The target was Ribonuclease P protein component 2 from Archaea.

Target sequence: MAKKPSKRLKPVLPSLKEKKRYLVFEIISKSKIKQAAKLPEIFLKAVKNFIGELGTAGMGFRYLKENYTADMQRGMIRVNHNYVNELKSSLALIKEIERQPAIVKSVGVSGIIKKAKQKYLKEGEK

Starting minibinder sequence: QEEEKEEEEEKLLEEIKELMIELFGFPKNFDEELRYKTIKEQFQDNPEALEMLRKKLKKLKNQ

The predicted pose of the binder on its target:
């Protein structure tokens, strides 16, 4: 009997757990946002308005507050890979933040958080 | 055929712009052209997301 390599075909298949994407957003506004800590609440409300409560629960929305850069007004949201378009669309419909006109655009999306930071956030000014 | 898809995408973008103005009265003093430009840029070659936006906006209009 020939020895089979006992190598498993694959470790736990990626399809058995939700793949994540890291969306970097930018807020374009005339005045800087003063209360950045309220952004997750504002974004979640926009998402609920767009796809409802059940869709929001499936999105896997996680605001990564430690990545917010006030200079650029950029931050990062983790989302399940199949909800990226819903997140982008929800943010695109935001009209104002802190009672001023504002645009929330997606700057880029990555499956790897370090790549998202390096490409779109420039970790700190060196 | 690809030219027809590009034409459909441009028509879809224009419809979305008009629906947003009609439903939300986008702020006239904030760069309206900038908002439209950012939607066009970030959804380039993404007709699924554009259709998603159009469907949502039409639904809101019909309520």

All structures and effects on binding described here were inferred by computation, and none was measured.

The first mutant was F30I, in the binder's second helix, where the phenylalanine lay against target S29, K30, P101 and I103. The predicted result was essentially unchanged, and the starting design was kept. Isoleucine held on to target P101 and I103 and added A102, but did not reach S29 or K30, suggesting that the aromatic ring was dispensable.

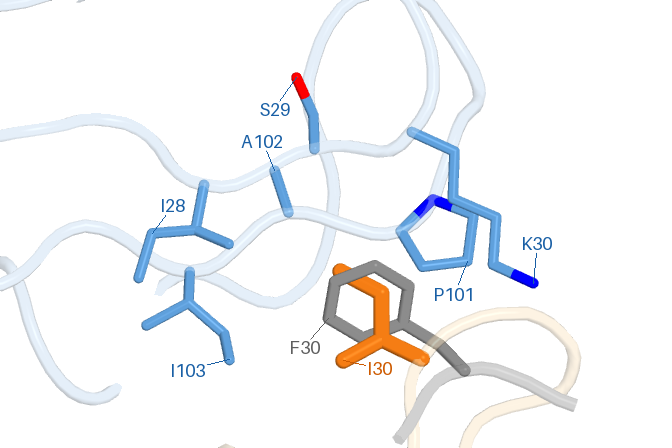
F30I near target S29, K30, P101 and I103, with the old side chain gray, the new one orange and target residues blue. Throughout, dashed lines are the polar contacts of just the one model drawn; only those that persist from model to model count as bonds in the text.

D31M replaced the neighboring aspartate, which had no stable contact with the target. The calculation favored it, and it became the best design so far. Methionine reached target S29 and I103, and binder L34 picked up target I28, although binder P27 and F30 lost contacts around target P101. A flexible, nonpolar side chain probably suited the surface around target I103 better than a short, charged one.

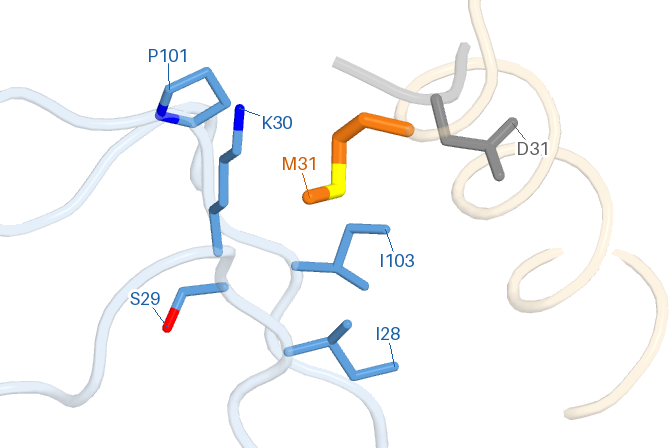
D31M beside target I28, S29, P101 and I103.

F43Q removed a ring in helix 2 that rested on K88, S89 and A92 of a target helix. The predicted loss was large. The mutant could not be placed reliably on the target, so its contacts are unknown. Polar glutamine was probably a poor substitute for the broad hydrophobic face of phenylalanine.

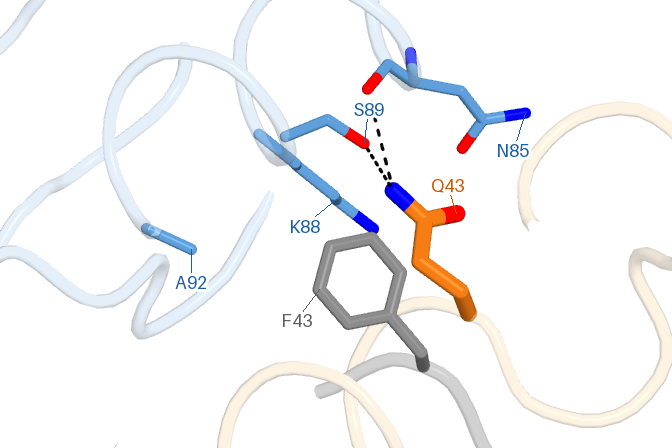
F43Q with target N85, K88, S89 and A92.

M31W/R35W/T38Q altered one face of helix 2. M31 had touched target S29 and I103, and T38 had touched target K105. R35 had lain along target I103 while hydrogen bonding to the backbone of I94, K95 and A102. The calculation strongly disfavored the mutant. W31 spread across target I28, S29, K30, P101 and I103, W35 exchanged the arginine's hydrogen bonds for one to the target A92 backbone, and Q38 bonded to target K105. These plentiful contacts did not explain the loss, though two tryptophans a turn apart may have been hard to accommodate.

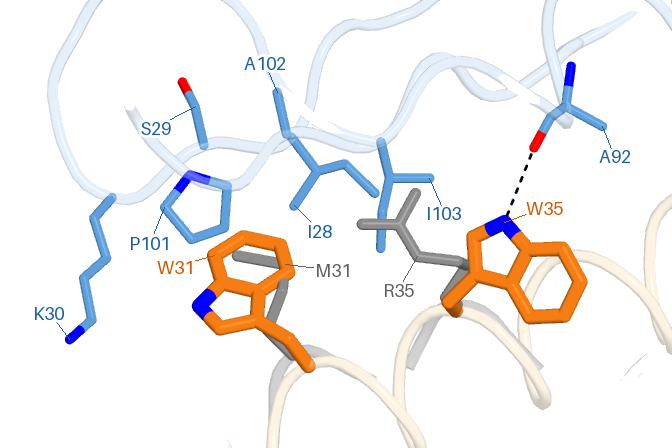
M31W and R35W among target I28, K30, A92, P101 and I103.

R35H/A49L/M52Y combined a change at the same arginine with two in helix 3, where A49 sat against target N85 and M52 against target F50, N85 and E86. This gave a large predicted loss, with no trustworthy model of the complex. Larger side chains might have crowded the area around target N85, but the substitutions were not separated.

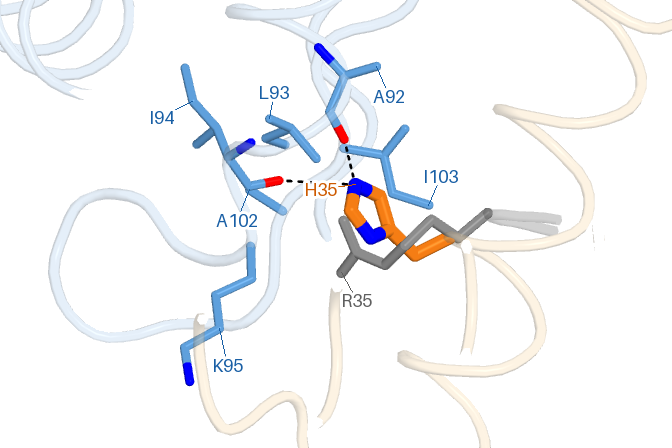
R35H with target A92, I94, K95, A102 and I103.

In E10K/R35H/T38V, the helix 1 glutamate had been clear of the target, R35 had been bonded to the target backbone at I94, K95 and A102, and T38 had touched target K105. A predicted gain made this the best design so far. H35 hydrogen bonded to the backbone of target A92 and lay against K95 and I103, V38 touched target I103 and K105, and K10 stayed out of contact. Binder E48 also gained a hydrogen bond to target N85. Exchanging the threonine hydroxyl for a methyl plausibly suited target I103, although no single substitution could be credited. Histidine was evidently acceptable at 35, which pointed to the helix 3 changes as the trouble in the previous mutant.

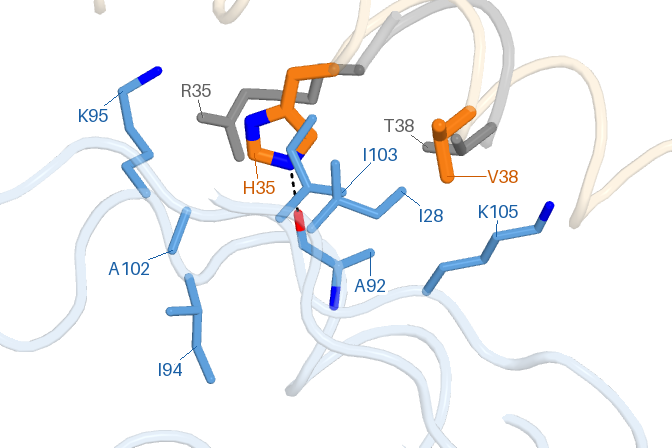
R35H and T38V beside target A92, K95, I103 and K105.

L53I changed a helix 3 leucine that touched target S89 and L93. The calculation showed no clear preference, so the leucine stayed. Isoleucine kept only target S89, suggesting that the contact with L93 from this position was not essential.

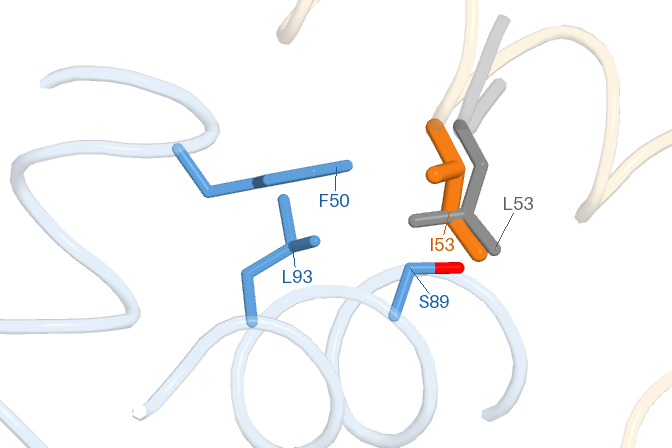
L53I facing target F50, S89 and L93.

K28D reversed a charge in the binder loop before helix 2, where the lysine had no lasting target contact. It was disfavored by the calculation. Aspartate only grazed target K30, while binder H35 lost target K95 and binder E48 lost its bond to target N85. The new residue's own contact did not account for the loss, which may have come from an effect on the loop.

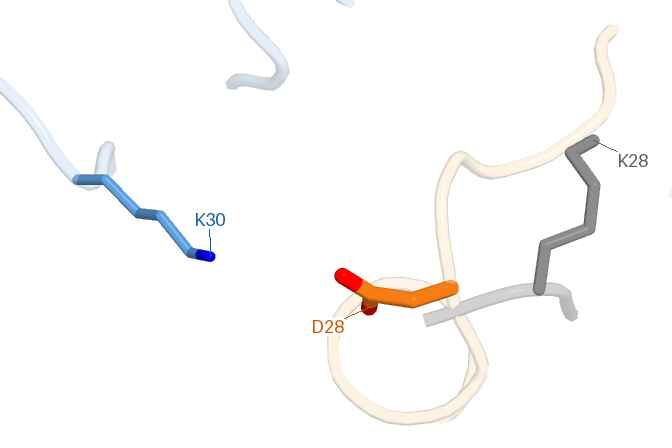
K28D near target K30.

F24K/L34K/L53I changed a residue in each helix: F24 had lain against target K95, L34 against target I103, and L53 against target S89 and L93. The result was a predicted loss. K24 made no stable contact, K34 touched target I28 and I103, and I53 retained target S89. Binder H35 also lost target K95. Since L53I alone had been neutral, the lysines were the likelier cause, bringing positive charge toward a target lysine and a hydrophobic patch.

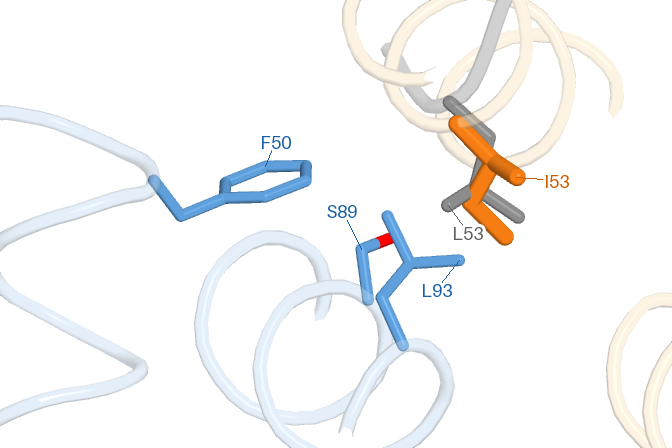
L53I with target F50, S89 and L93.

F24K/Q42E/L53I again replaced the ring on target K95 and the leucine on target S89 and L93, along with a helix 2 glutamine bonded to the backbone of target S106. The calculation disfavored this combination too. E42 kept that bond and added one to the serine side chain, and I53 stayed on target S89. K24 hardly reached target K95, and binder H35 again lost it. Phenylalanine can cover a lysine's hydrocarbon stem without repelling its charge, which may be why both F24K mutants suffered.

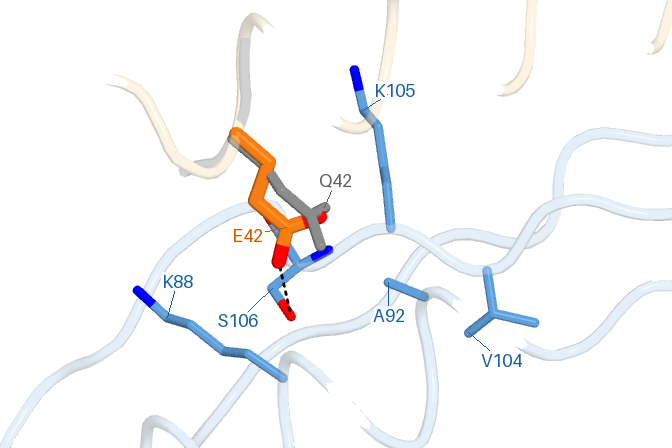
Q42E beside target K88, K105 and S106.

M31A/V38A/D45G shortened M31, which touched target P101 and I103, and V38, which touched target I103 and K105, and removed a loop aspartate with no stable contact. A large predicted loss followed. A31 and G45 made no lasting contact, and A38 only brushed target I103. Uncovering that isoleucine was a likely cause, though glycine may also have loosened the binder's loop.

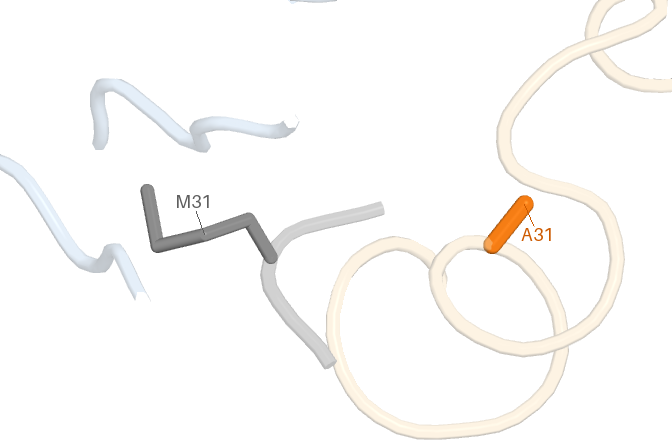
M31A, with the old binder laid onto the new pose and no target residue near enough to draw.

K28D/F30P/I39M replaced K28 and F30, neither of which now had a stable target contact, and I39 in helix 2, which only skimmed target A92. The mutant was strongly disfavored by the calculation. M39 settled against target A92 and D28 and P30 stayed out of contact, but the binder shifted and its E48 lost the bond to target N85. K28D had already been costly alone, and proline may have further altered the backbone at the start of helix 2.

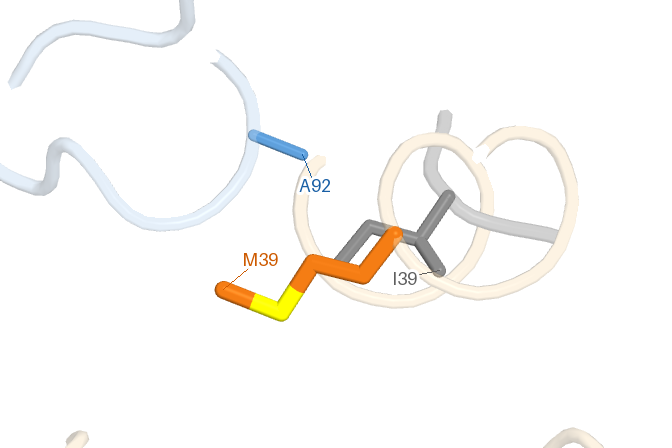
I39M next to target A92.

L34K/Q42E/L53I changed the binder residues that met target I103, the S106 backbone, and S89 and L93, respectively. It came out as a predicted loss. K34 touched target I28 and I103, E42 bonded to both backbone and side chain of target S106, and I53 kept target S89. No obvious gap in the contacts explained the result, but both L34K mutants had now lost ground, consistent with a charge being unwelcome beside those target isoleucines.

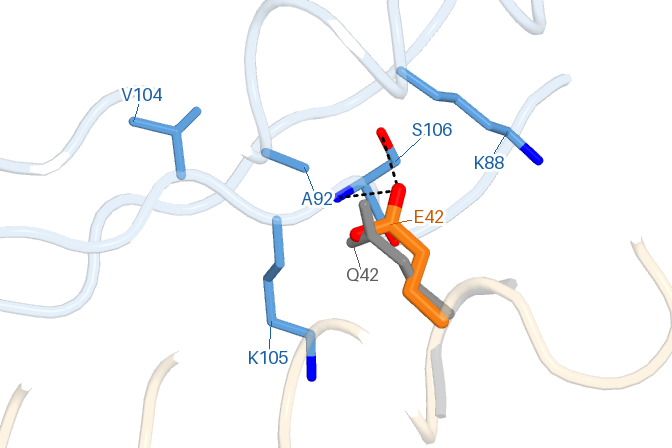
Q42E with target K88, K105 and S106.

Q42E/L53I/K59E paired the same changes at the target S106 backbone and at target S89 and L93 with a charge reversal at K59, a helix 3 residue without stable target contact. The calculation favored it, and it was carried forward as the best design so far. E42 lay against target K105 and S106 and kept the backbone bond. I53 touched target S89, binder K56 picked up target L93, and E59 made no contact. Added negative charge may have complemented this lysine-rich target, though neither glutamate was tested alone. The result also supported blaming F24K and L34K for the earlier losses with Q42E.

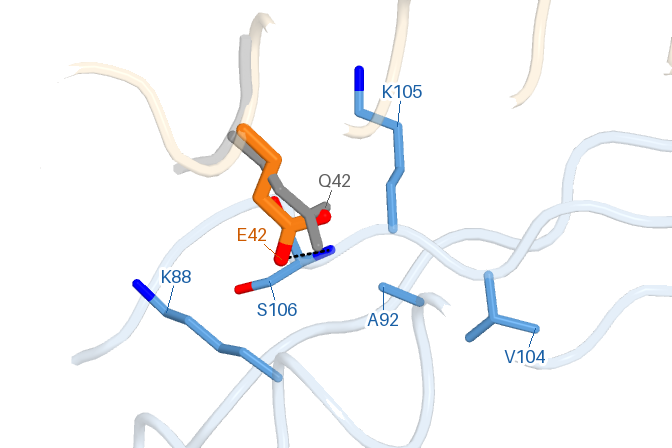
Q42E alongside target K88, K105 and S106.

E32S/I39M/L60I replaced E32 in helix 2 and L60 in helix 3, both without stable target contacts, and I39, at the fringe of target A92. The prediction was a loss. M39 made firmer contact with target A92, while S32 and I60 stayed clear. However, binder M31 lost target I28 and A102, and binder H35 lost target K95, so helix 2 may have sat less well overall.

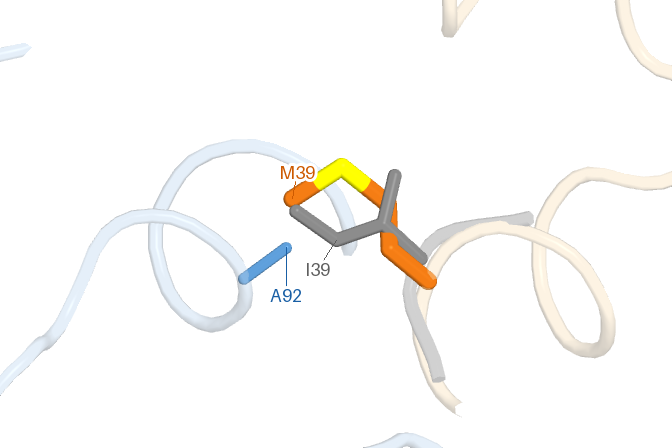
I39M against target A92.

A49S/I53L/L57E ran along helix 3, whose original side chains here touched target N85, S89 and L93, respectively. The calculation disfavored it by a wide margin. S49 touched target F50 and bonded to S89, L53 only grazed target F50, and E57 made no stable contact. Binder F43 also lost target K88 and A92. Leucine at 53 had been acceptable earlier, so the polar residues at 49 and 57 were the likelier source of the disruption.

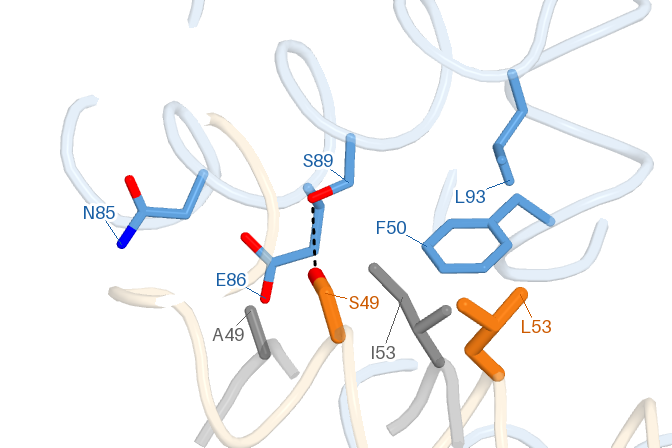
A49S and I53L near target F50, N85, S89 and L93, with the old binder laid onto the new pose.

A49N enlarged the alanine that sat against target N85. On its own, it produced a predicted loss. The asparagine hydrogen bonded to target S89 and the backbone of target N85, but binder N46 and E48 both lost their bonds to N85. The new bonds apparently did not repay those displaced, suggesting that alanine was useful because it left its neighbors room.

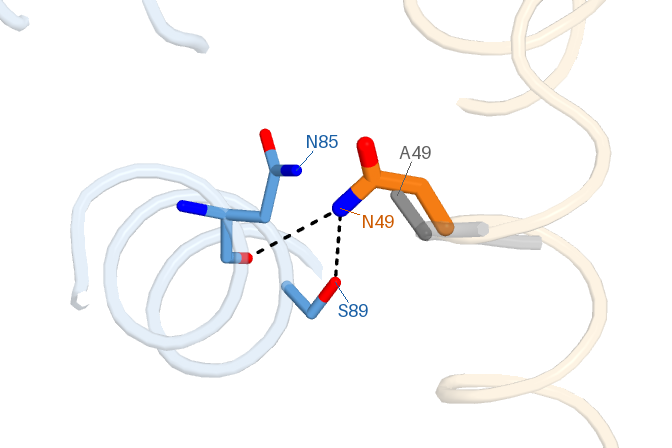
A49N between target N85 and S89.

V38E/E42A/N46W replaced the valine on target I103 and K105, the glutamate on target K105 and S106, and the loop asparagine bonded to target N85. The predicted loss was large, and the binder's placement was too uncertain to assign contacts. A charge beside target I103, a truncated side chain at 42 and a bulky ring near target N85 could each have contributed.

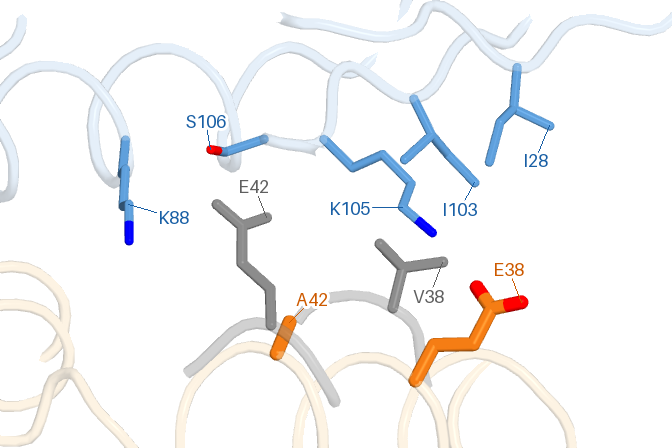
V38E and E42A near target I103, K105 and S106, with the mutant laid onto the earlier design's pose.

F43M/A49S/K56L changed the ring on target K88 and A92, the alanine on target N85, and a helix 3 lysine that bonded to the backbone of target N49 and lay against F50 and L93. It was heavily disfavored by the calculation, and no dependable binding arrangement emerged. Leucine could not supply the lysine's hydrogen bond, and changes at 43 and 49 had accompanied losses before, but their shares here remained unknown.

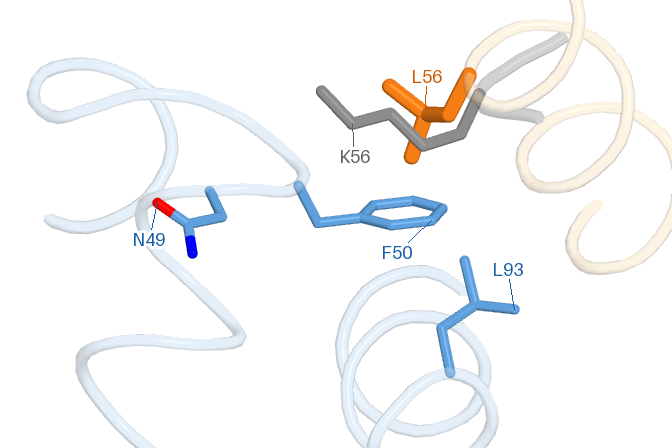
K56L near target N49, F50 and L93, with the mutant laid onto the earlier design's pose.

The best design overall was E10K/D31M/R35H/T38V/Q42E/L53I/K59E, a large predicted gain over the start, with a confidently modelled interface.

Final sequence: QEEEKEEEEKKLLEEIKELMIELFGFPKNFMEELHYKVIKEEFQDNPEALEMIRKKLKELKNQ

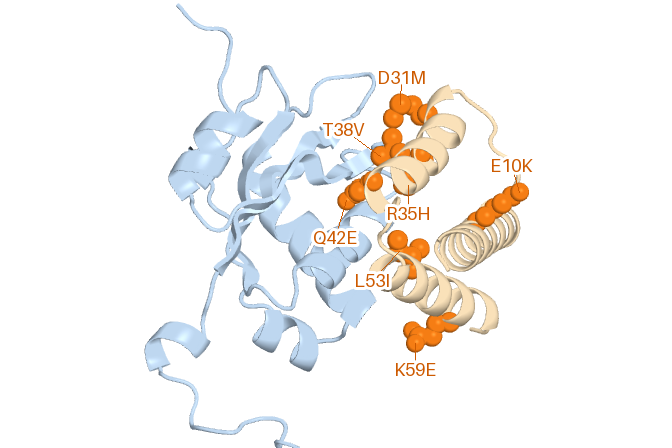
The final complex, with the target pale blue, the binder pale orange and side chains that differ from the start as orange spheres.

The predictions favored a binder that covered target I103 and its neighbors with medium-sized nonpolar side chains: M31, L34 and V38, with H35 bonding to the target A92 backbone. They favored phenylalanine at 43 against target K88 and A92 and, less certainly, at 24 against target K95. Glutamate at 42 fitted beside target K105 and S106. Around target N85, the preferred arrangement was a small alanine at 49, with binder N46 and E48 supplying hydrogen bonds. The rest of helix 3 met target F50, S89 and L93 through M52, leucine or isoleucine at 53, K56 and L57, with K56 also bonding to the target N49 backbone.

The clearest substitutions to avoid, each disfavored alone, were F43Q, A49N and K28D. Evidence from combined mutants also argued against lysine at 24 or 34, paired tryptophans at 31 and 35, alanines at 31 and 38, and charge at 38 or 57. Extra contacts or hydrogen bonds did not by themselves bring a predicted gain, particularly when they displaced existing ones.